Q: What surface of the target, an early nodulin-like protein from fabids, does this antibody Fv cover?

Target sequence: MLLMMIMTAMIWNMAKAEEHFVGGGRQGWNPSNNLTKWSLNEHFHVNDWLFFGYDKLYFNVLEVNKTSYENCIDTGFIKNITRGGGRDVFLLTEAKTYYFISGGGFCQRGVKVAIDVNEHVAPAPQPTPHKGSNASNI

Starting heavy (HC) and light (LC) variable domains: VH: EVQLVQSGAEVKKPGASVKVSCKASGYNITDHAMHWVRQAPGQGLEWIGYIMIEYNIITYRRKFQGRVTMTADTSTSTVYMELSSLRSEDTAVYYCARLYSSEPPFAYWGQGTLVTVSS VL: DVQVTQSPSSLSASVGDRVTITCRSSQSLRYSEDTDLLSWYLHKPGKAPQLLIYEASNRASGVPDRFSGSGSGTDFTLTISSLQPEDFATYYCQQSLVGTFTFGQGTKVEIK

A: Mostly loops, including Asn30 to Ser32, Lys56 to Asn60 and Thr82 to Gly84, along with helical Phe106 and Arg109. All structures and outcomes here are computed, and none is confirmed by experiment. Binder residues carry HC or LC, unprefixed residues are the target's, and numbering is sequential along each chain. Each round is compared with the incumbent, the best design so far.

Q: Does HC Tyr55Leu/LC Glu33Trp give better affinity than the starting design has?

A: No, far poorer predicted affinity. HC Tyr55, in CDR-H2, lies against Asn30, Pro31, Ser32 and Phe59, while LC Glu33, in CDR-L1, has no stable contact. The variant cannot be placed reliably, so its contacts are unknown. Losing the broad aromatic ring could hurt, but so could adding the tryptophan.

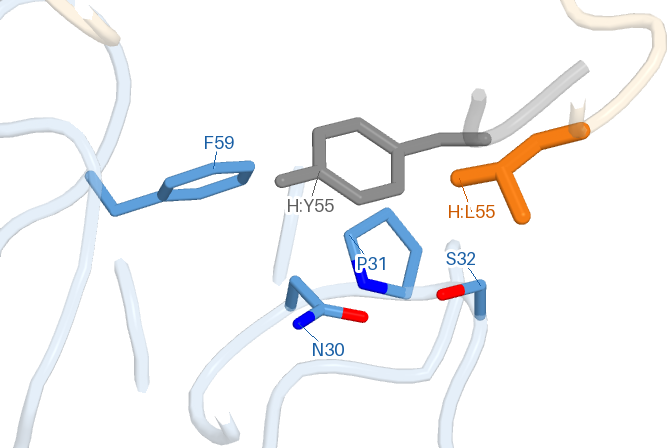
HC Tyr55Leu laid onto the earlier pose, with the old side chain gray, the new one orange, and target Asn30, Pro31, Ser32 and Phe59 blue. Dashes in these pictures mark polar contacts in a single prediction; the discussion ignores those that don't recur across predictions.

Q: Is the LC Val98Leu variant worse at binding than the incumbent?

A: No, it is predicted to be better, and becomes the incumbent. In CDR-L3, valine touches Asn60 and Gly103, whereas leucine meets Phe59, Asn60 and Gly104. Its extra reach probably adds hydrophobic contact with the phenylalanine.

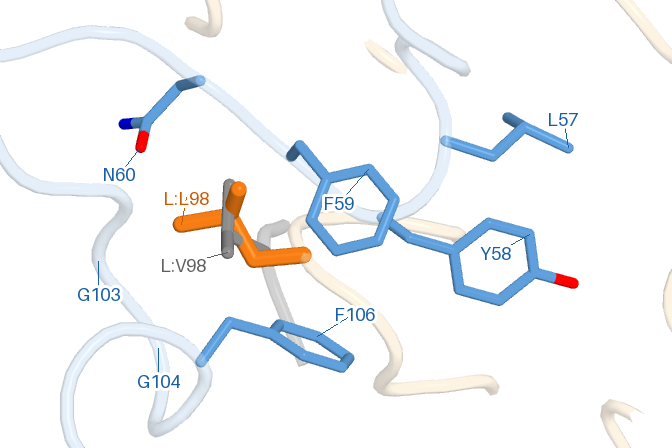
LC Val98Leu with target Phe59, Asn60, Gly103 and Gly104.

Q: If we introduce HC Met52Tyr/HC Ser102Asp, should we expect improvement?

A: Yes, a large improvement is expected, and both substitutions carry forward. In CDR-H2, HC Tyr52 keeps methionine's contact with Tyr58, and also rests against Asp55 and hydrogen-bonds to it. In CDR-H3, serine touches Lys56, but HC Asp102 has no consistent partner in this model. The tyrosine's ring and hydroxyl offer the more visible explanation, though the round does not separate the two changes.

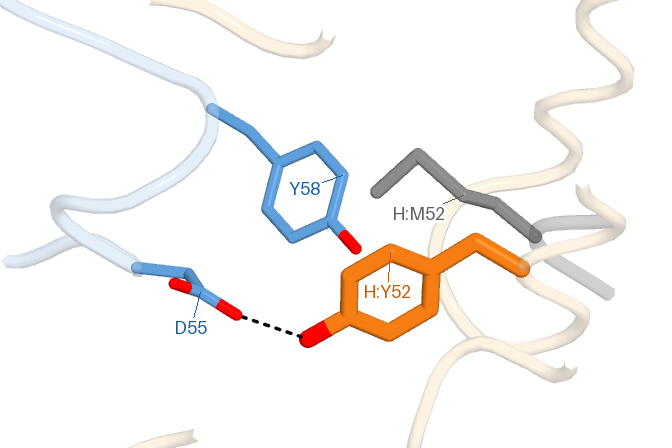
HC Met52Tyr with target Asp55 and Tyr58.

Q: Does HC Glu54Lys/HC Leu99Val/LC Asp36His give better affinity?

A: Yes, better predicted affinity, so this is the new incumbent. HC position 54 only grazes Ser32 with either side chain. HC Val99 brushes Leu57 and Tyr58, where leucine has no stable contact, and LC position 36 has none before or after. These contacts do not explain the gain. Removing two negative charges might matter, as might subtle loop shifts.

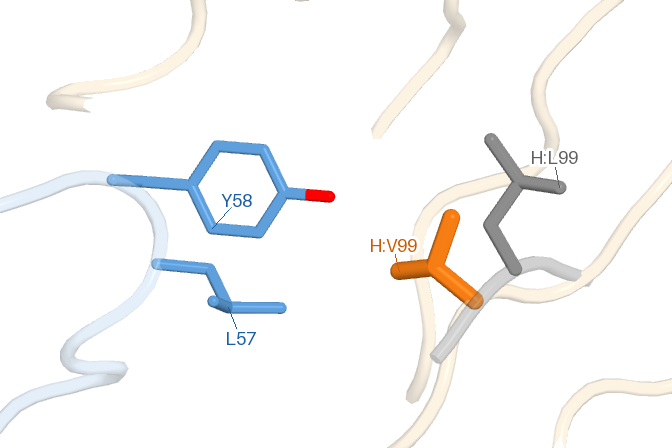
HC Leu99Val with target Leu57 and Tyr58.

Q: Is HC Tyr52Met/LC Tyr31His worse at binding?

A: Yes, it is predicted to be worse. Methionine gives up Asp55, and HC Ala33 loses contact with Tyr58. In CDR-L1, histidine keeps tyrosine's hydrogen bonds to the backbone of Lys56 and Phe59, but the smaller ring no longer covers Asn60 or Gly84. Either substitution could contribute.

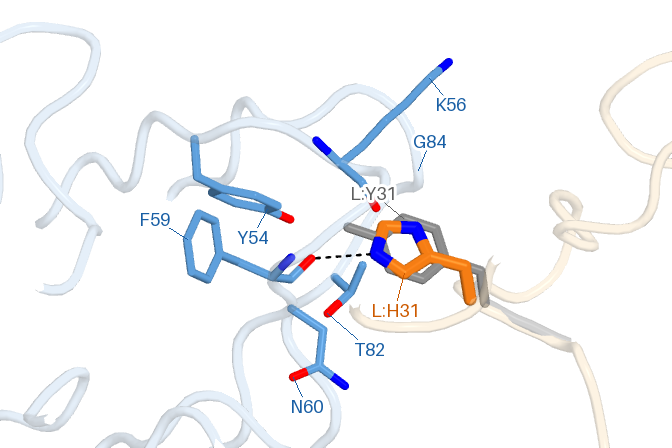
LC Tyr31His with target Lys56, Phe59, Asn60, Thr82 and Gly84.

Q: Should we expect LC Gly99Val to improve the binder?

A: No, expect a large decline. This CDR-L3 glycine makes a backbone-to-backbone hydrogen bond with Leu57. Valine loses it and instead touches Gly104, Gly105 and Phe106, while LC Ser32 loses its bond to the Arg83 backbone. A side chain here probably keeps the loop from sitting close to Leu57.

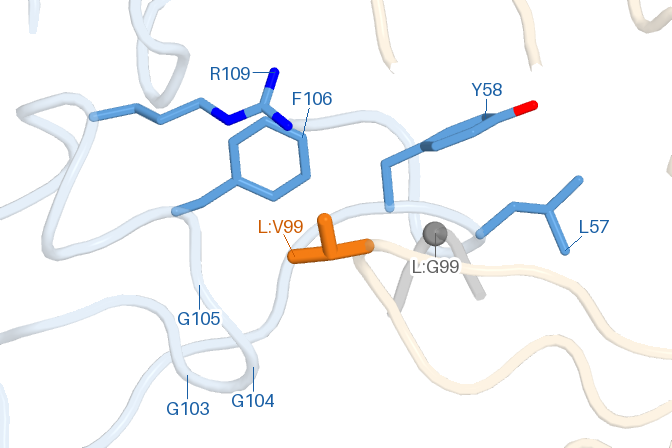
LC Gly99Val with target Leu57, Gly104, Gly105 and Phe106.

Q: Does LC Gly99Ser give better affinity than the incumbent has?

A: No, much poorer modelled affinity. Serine hydrogen-bonds to the Gly104 backbone, but the Leu57 bond is again missing. That even a small polar side chain fares badly suggests the position needs glycine's compactness or its unusual backbone freedom.

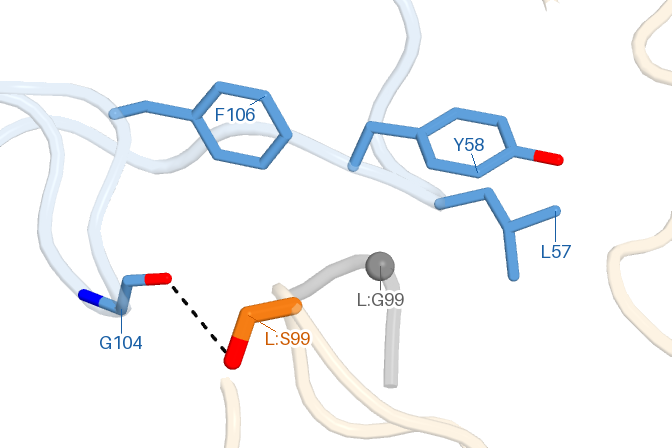
LC Gly99Ser with target Leu57, Tyr58, Gly104 and Phe106.

Q: Is HC Ile57Trp/LC Leu97Val a worse binder?

A: Yes, far worse in the prediction. HC Ile57, in CDR-H2, fits against nonpolar Pro31, Phe59 and Phe106. Tryptophan retains Phe106 and reaches Arg109 but leaves the other two, perhaps because it is too bulky. LC Val97 loses leucine's faint touch on Leu57, and the bond from LC Ser32 to Arg83 disappears. The cost cannot be assigned to either substitution alone.

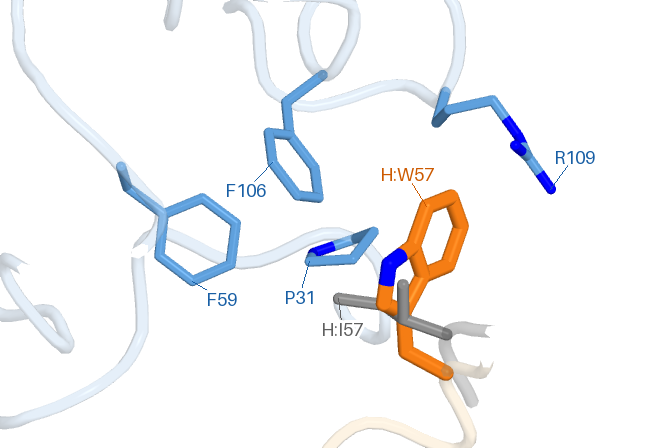
HC Ile57Trp with target Pro31, Phe59, Phe106 and Arg109.

Q: If we introduce HC Tyr52Ile, should the binder improve?

A: No, expect a decline. Isoleucine still meets Tyr58, but has no hydroxyl and loses both interactions with Asp55. That aspartate instead forms a salt bridge with HC Lys54 and a hydrogen bond with HC Tyr55, apparently without full compensation. This single substitution supports the value of a tyrosine that engages both target residues.

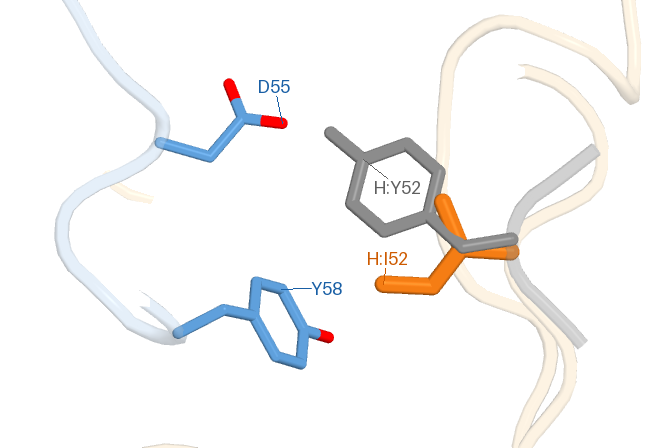
HC Tyr52Ile with target Asp55 and Tyr58.

Q: Does LC Gly99Ile give better affinity?

A: No, far poorer computed affinity. Like valine, isoleucine trades the Leu57 backbone bond for contact with Gly104, Gly105 and Phe106. LC Ser32 also loses its Arg83 bond, and LC Leu98 leaves Asn60. Added hydrophobic contact seems unable to repay the disturbance of glycine's close fit.

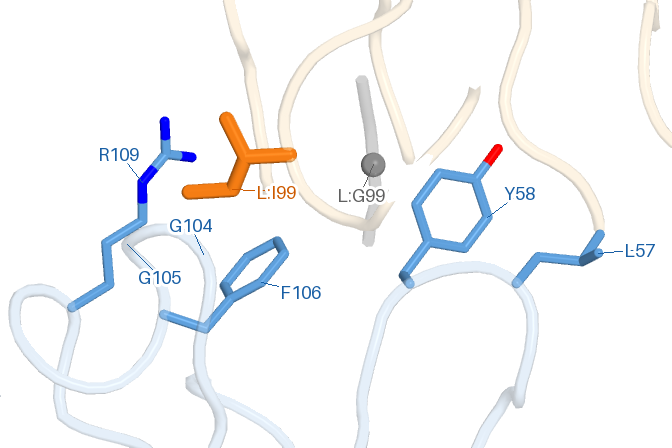
LC Gly99Ile with target Leu57, Gly104, Gly105 and Phe106.

Q: Is HC Ala33Lys worse at binding than the incumbent?

A: Yes, it is predicted to be much worse. Both side chains touch Tyr58 from CDR-H1. With lysine, however, Tyr58 loses its hydrogen bond with HC His35 and its contact with HC Tyr50, and HC Tyr52 no longer rests against Asp55. The long, charged side chain probably crowds the pocket around Tyr58.

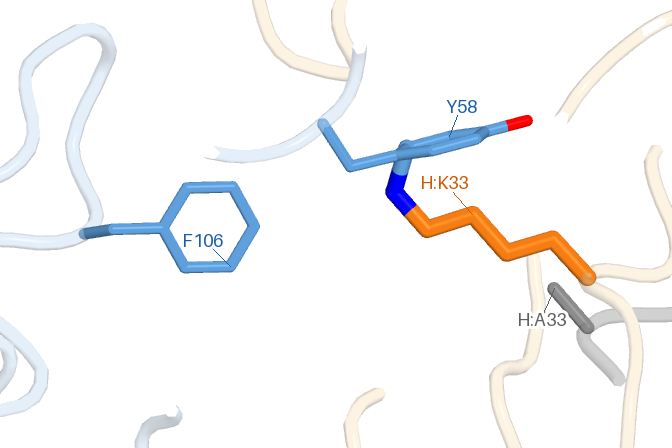
HC Ala33Lys with target Tyr58 and Phe106.

Q: Should we expect improvement from HC Val99Ile/LC Leu98Ser?

A: No, expect a steep decline. In the incumbent, LC Leu98 covers Phe59, Asn60, Gly103 and Gly104, and its backbone bonds to that of Leu57. Serine merely skims Leu57, Tyr58 and Gly104, and neighbouring LC Gly99 loses its own Leu57 bond. HC Ile99 gives up only marginal contacts, so the LC change looks the likelier cause, though it is not isolated.

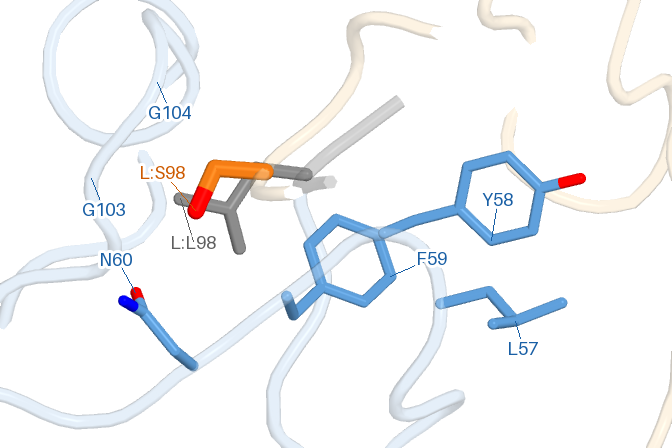
LC Leu98Ser with target Leu57, Phe59, Asn60, Gly103 and Gly104.

Q: Does HC Tyr52Met/HC Val99Asp/LC Thr35Val give better affinity?

A: No, poorer predicted affinity. Methionine again lets go of Asp55, which pairs with HC Lys54 and HC Tyr55 instead. HC Asp99 turns a glancing contact with Tyr58 into packing and a hydrogen bond, while LC Val35 loses threonine's light touch on Gly84. The decline fits the loss of HC Tyr52, but the other substitutions' effects remain unresolved.

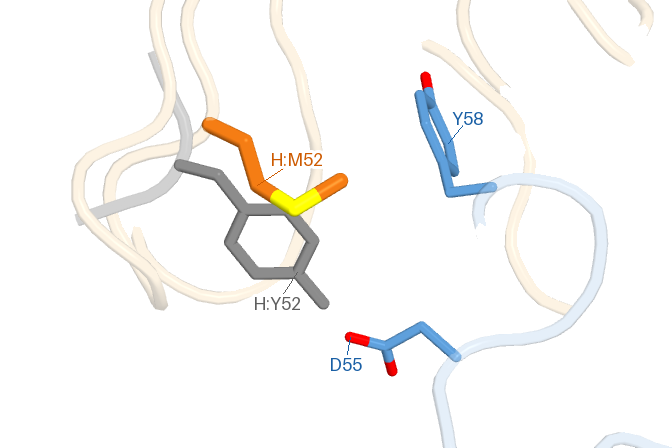
HC Tyr52Met with target Asp55 and Tyr58.

Q: Is the HC Tyr52Met/HC Ile58Glu variant worse at binding?

A: Yes, far worse as modelled. Methionine keeps only Tyr58, and glutamate, like isoleucine, hardly reaches Arg109 despite their opposite charges. Elsewhere, HC Tyr100 leaves Leu57, LC Ser32 loses its Arg83 bond, and HC Asp102 loses the salt bridge it makes with Lys56 in the incumbent. The other rounds with HC Tyr52Met cost less, hinting that glutamate adds a wider disturbance.

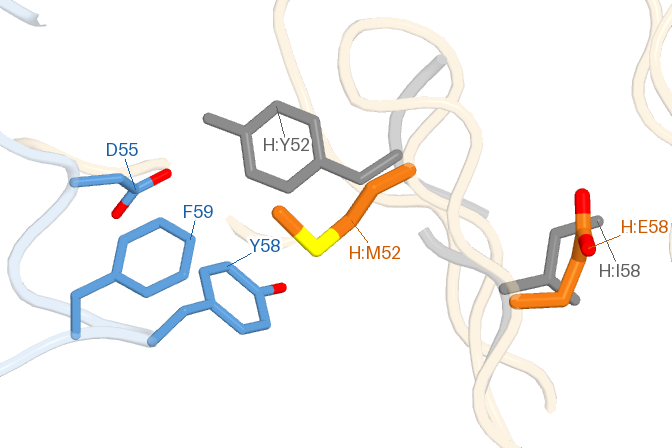
HC Tyr52Met/HC Ile58Glu with target Asp55, Tyr58 and Phe59.

Q: If we introduce HC His35Pro/HC Tyr55Ile, should we expect improvement?

A: No, expect a large decline. Proline cannot supply histidine's hydrogen bond to Tyr58 and may distort the backbone. Isoleucine keeps tyrosine's contacts with Asn30 and Phe59 but misses Pro31. CDR-H3 also seems to shift, with HC Ser101 meeting Lys56 and Leu57 in place of HC Asp102 and HC Tyr100, and LC Ser32 leaves Thr82. Either substitution could be responsible.

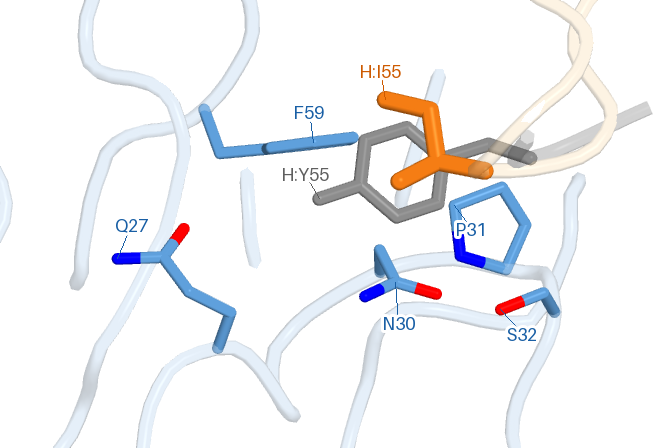
HC Tyr55Ile with target Asn30, Pro31, Ser32 and Phe59.

Q: Which design ranks best overall?

A: The incumbent from round four, predicted to bind far better than the start. It carries HC Met52Tyr/HC Glu54Lys/HC Leu99Val/HC Ser102Asp and LC Asp36His/LC Val98Leu.

Its sequence: VH: EVQLVQSGAEVKKPGASVKVSCKASGYNITDHAMHWVRQAPGQGLEWIGYIYIKYNIITYRRKFQGRVTMTADTSTSTVYMELSSLRSEDTAVYYCARVYSDEPPFAYWGQGTLVTVSS VL: DVQVTQSPSSLSASVGDRVTITCRSSQSLRYSEDTHLLSWYLHKPGKAPQLLIYEASNRASGVPDRFSGSGSGTDFTLTISSLQPEDFATYYCQQSLLGTFTFGQGTKVEIK

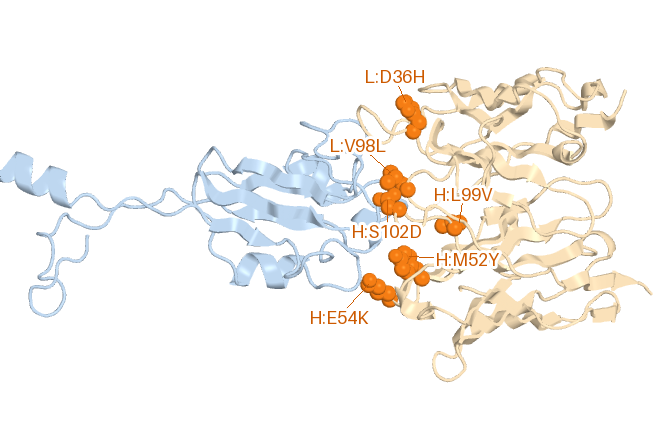
The final complex, with the target pale blue, the binder pale orange and the side chains that differ from the start as orange spheres.

Q: What does this target want from a binder?

A: The predictions favor a close fit around the loop from Asp55 to Asn60. Tyr58 sits among small HC Ala33, hydrogen-bonding HC His35 and aromatic HC Tyr50 and LC Phe101, while HC Tyr52 spans it and Asp55. LC Leu98 supplies hydrophobic reach and joins LC Gly99 in bonding to the Leu57 backbone. Acidic HC Asp102 and LC Glu55 pair with Lys56, and HC Tyr55, HC Ile57 and LC Tyr31 cover the flanks with aromatic or aliphatic surface, though none of these five is tested alone.

The predictions argue most clearly against a side chain at LC 99, a long charged residue at HC 33, and trading the tyrosine at HC 52 for a purely nonpolar residue. New contacts repeatedly fail to make up for displacing the hydrogen bonds to this loop.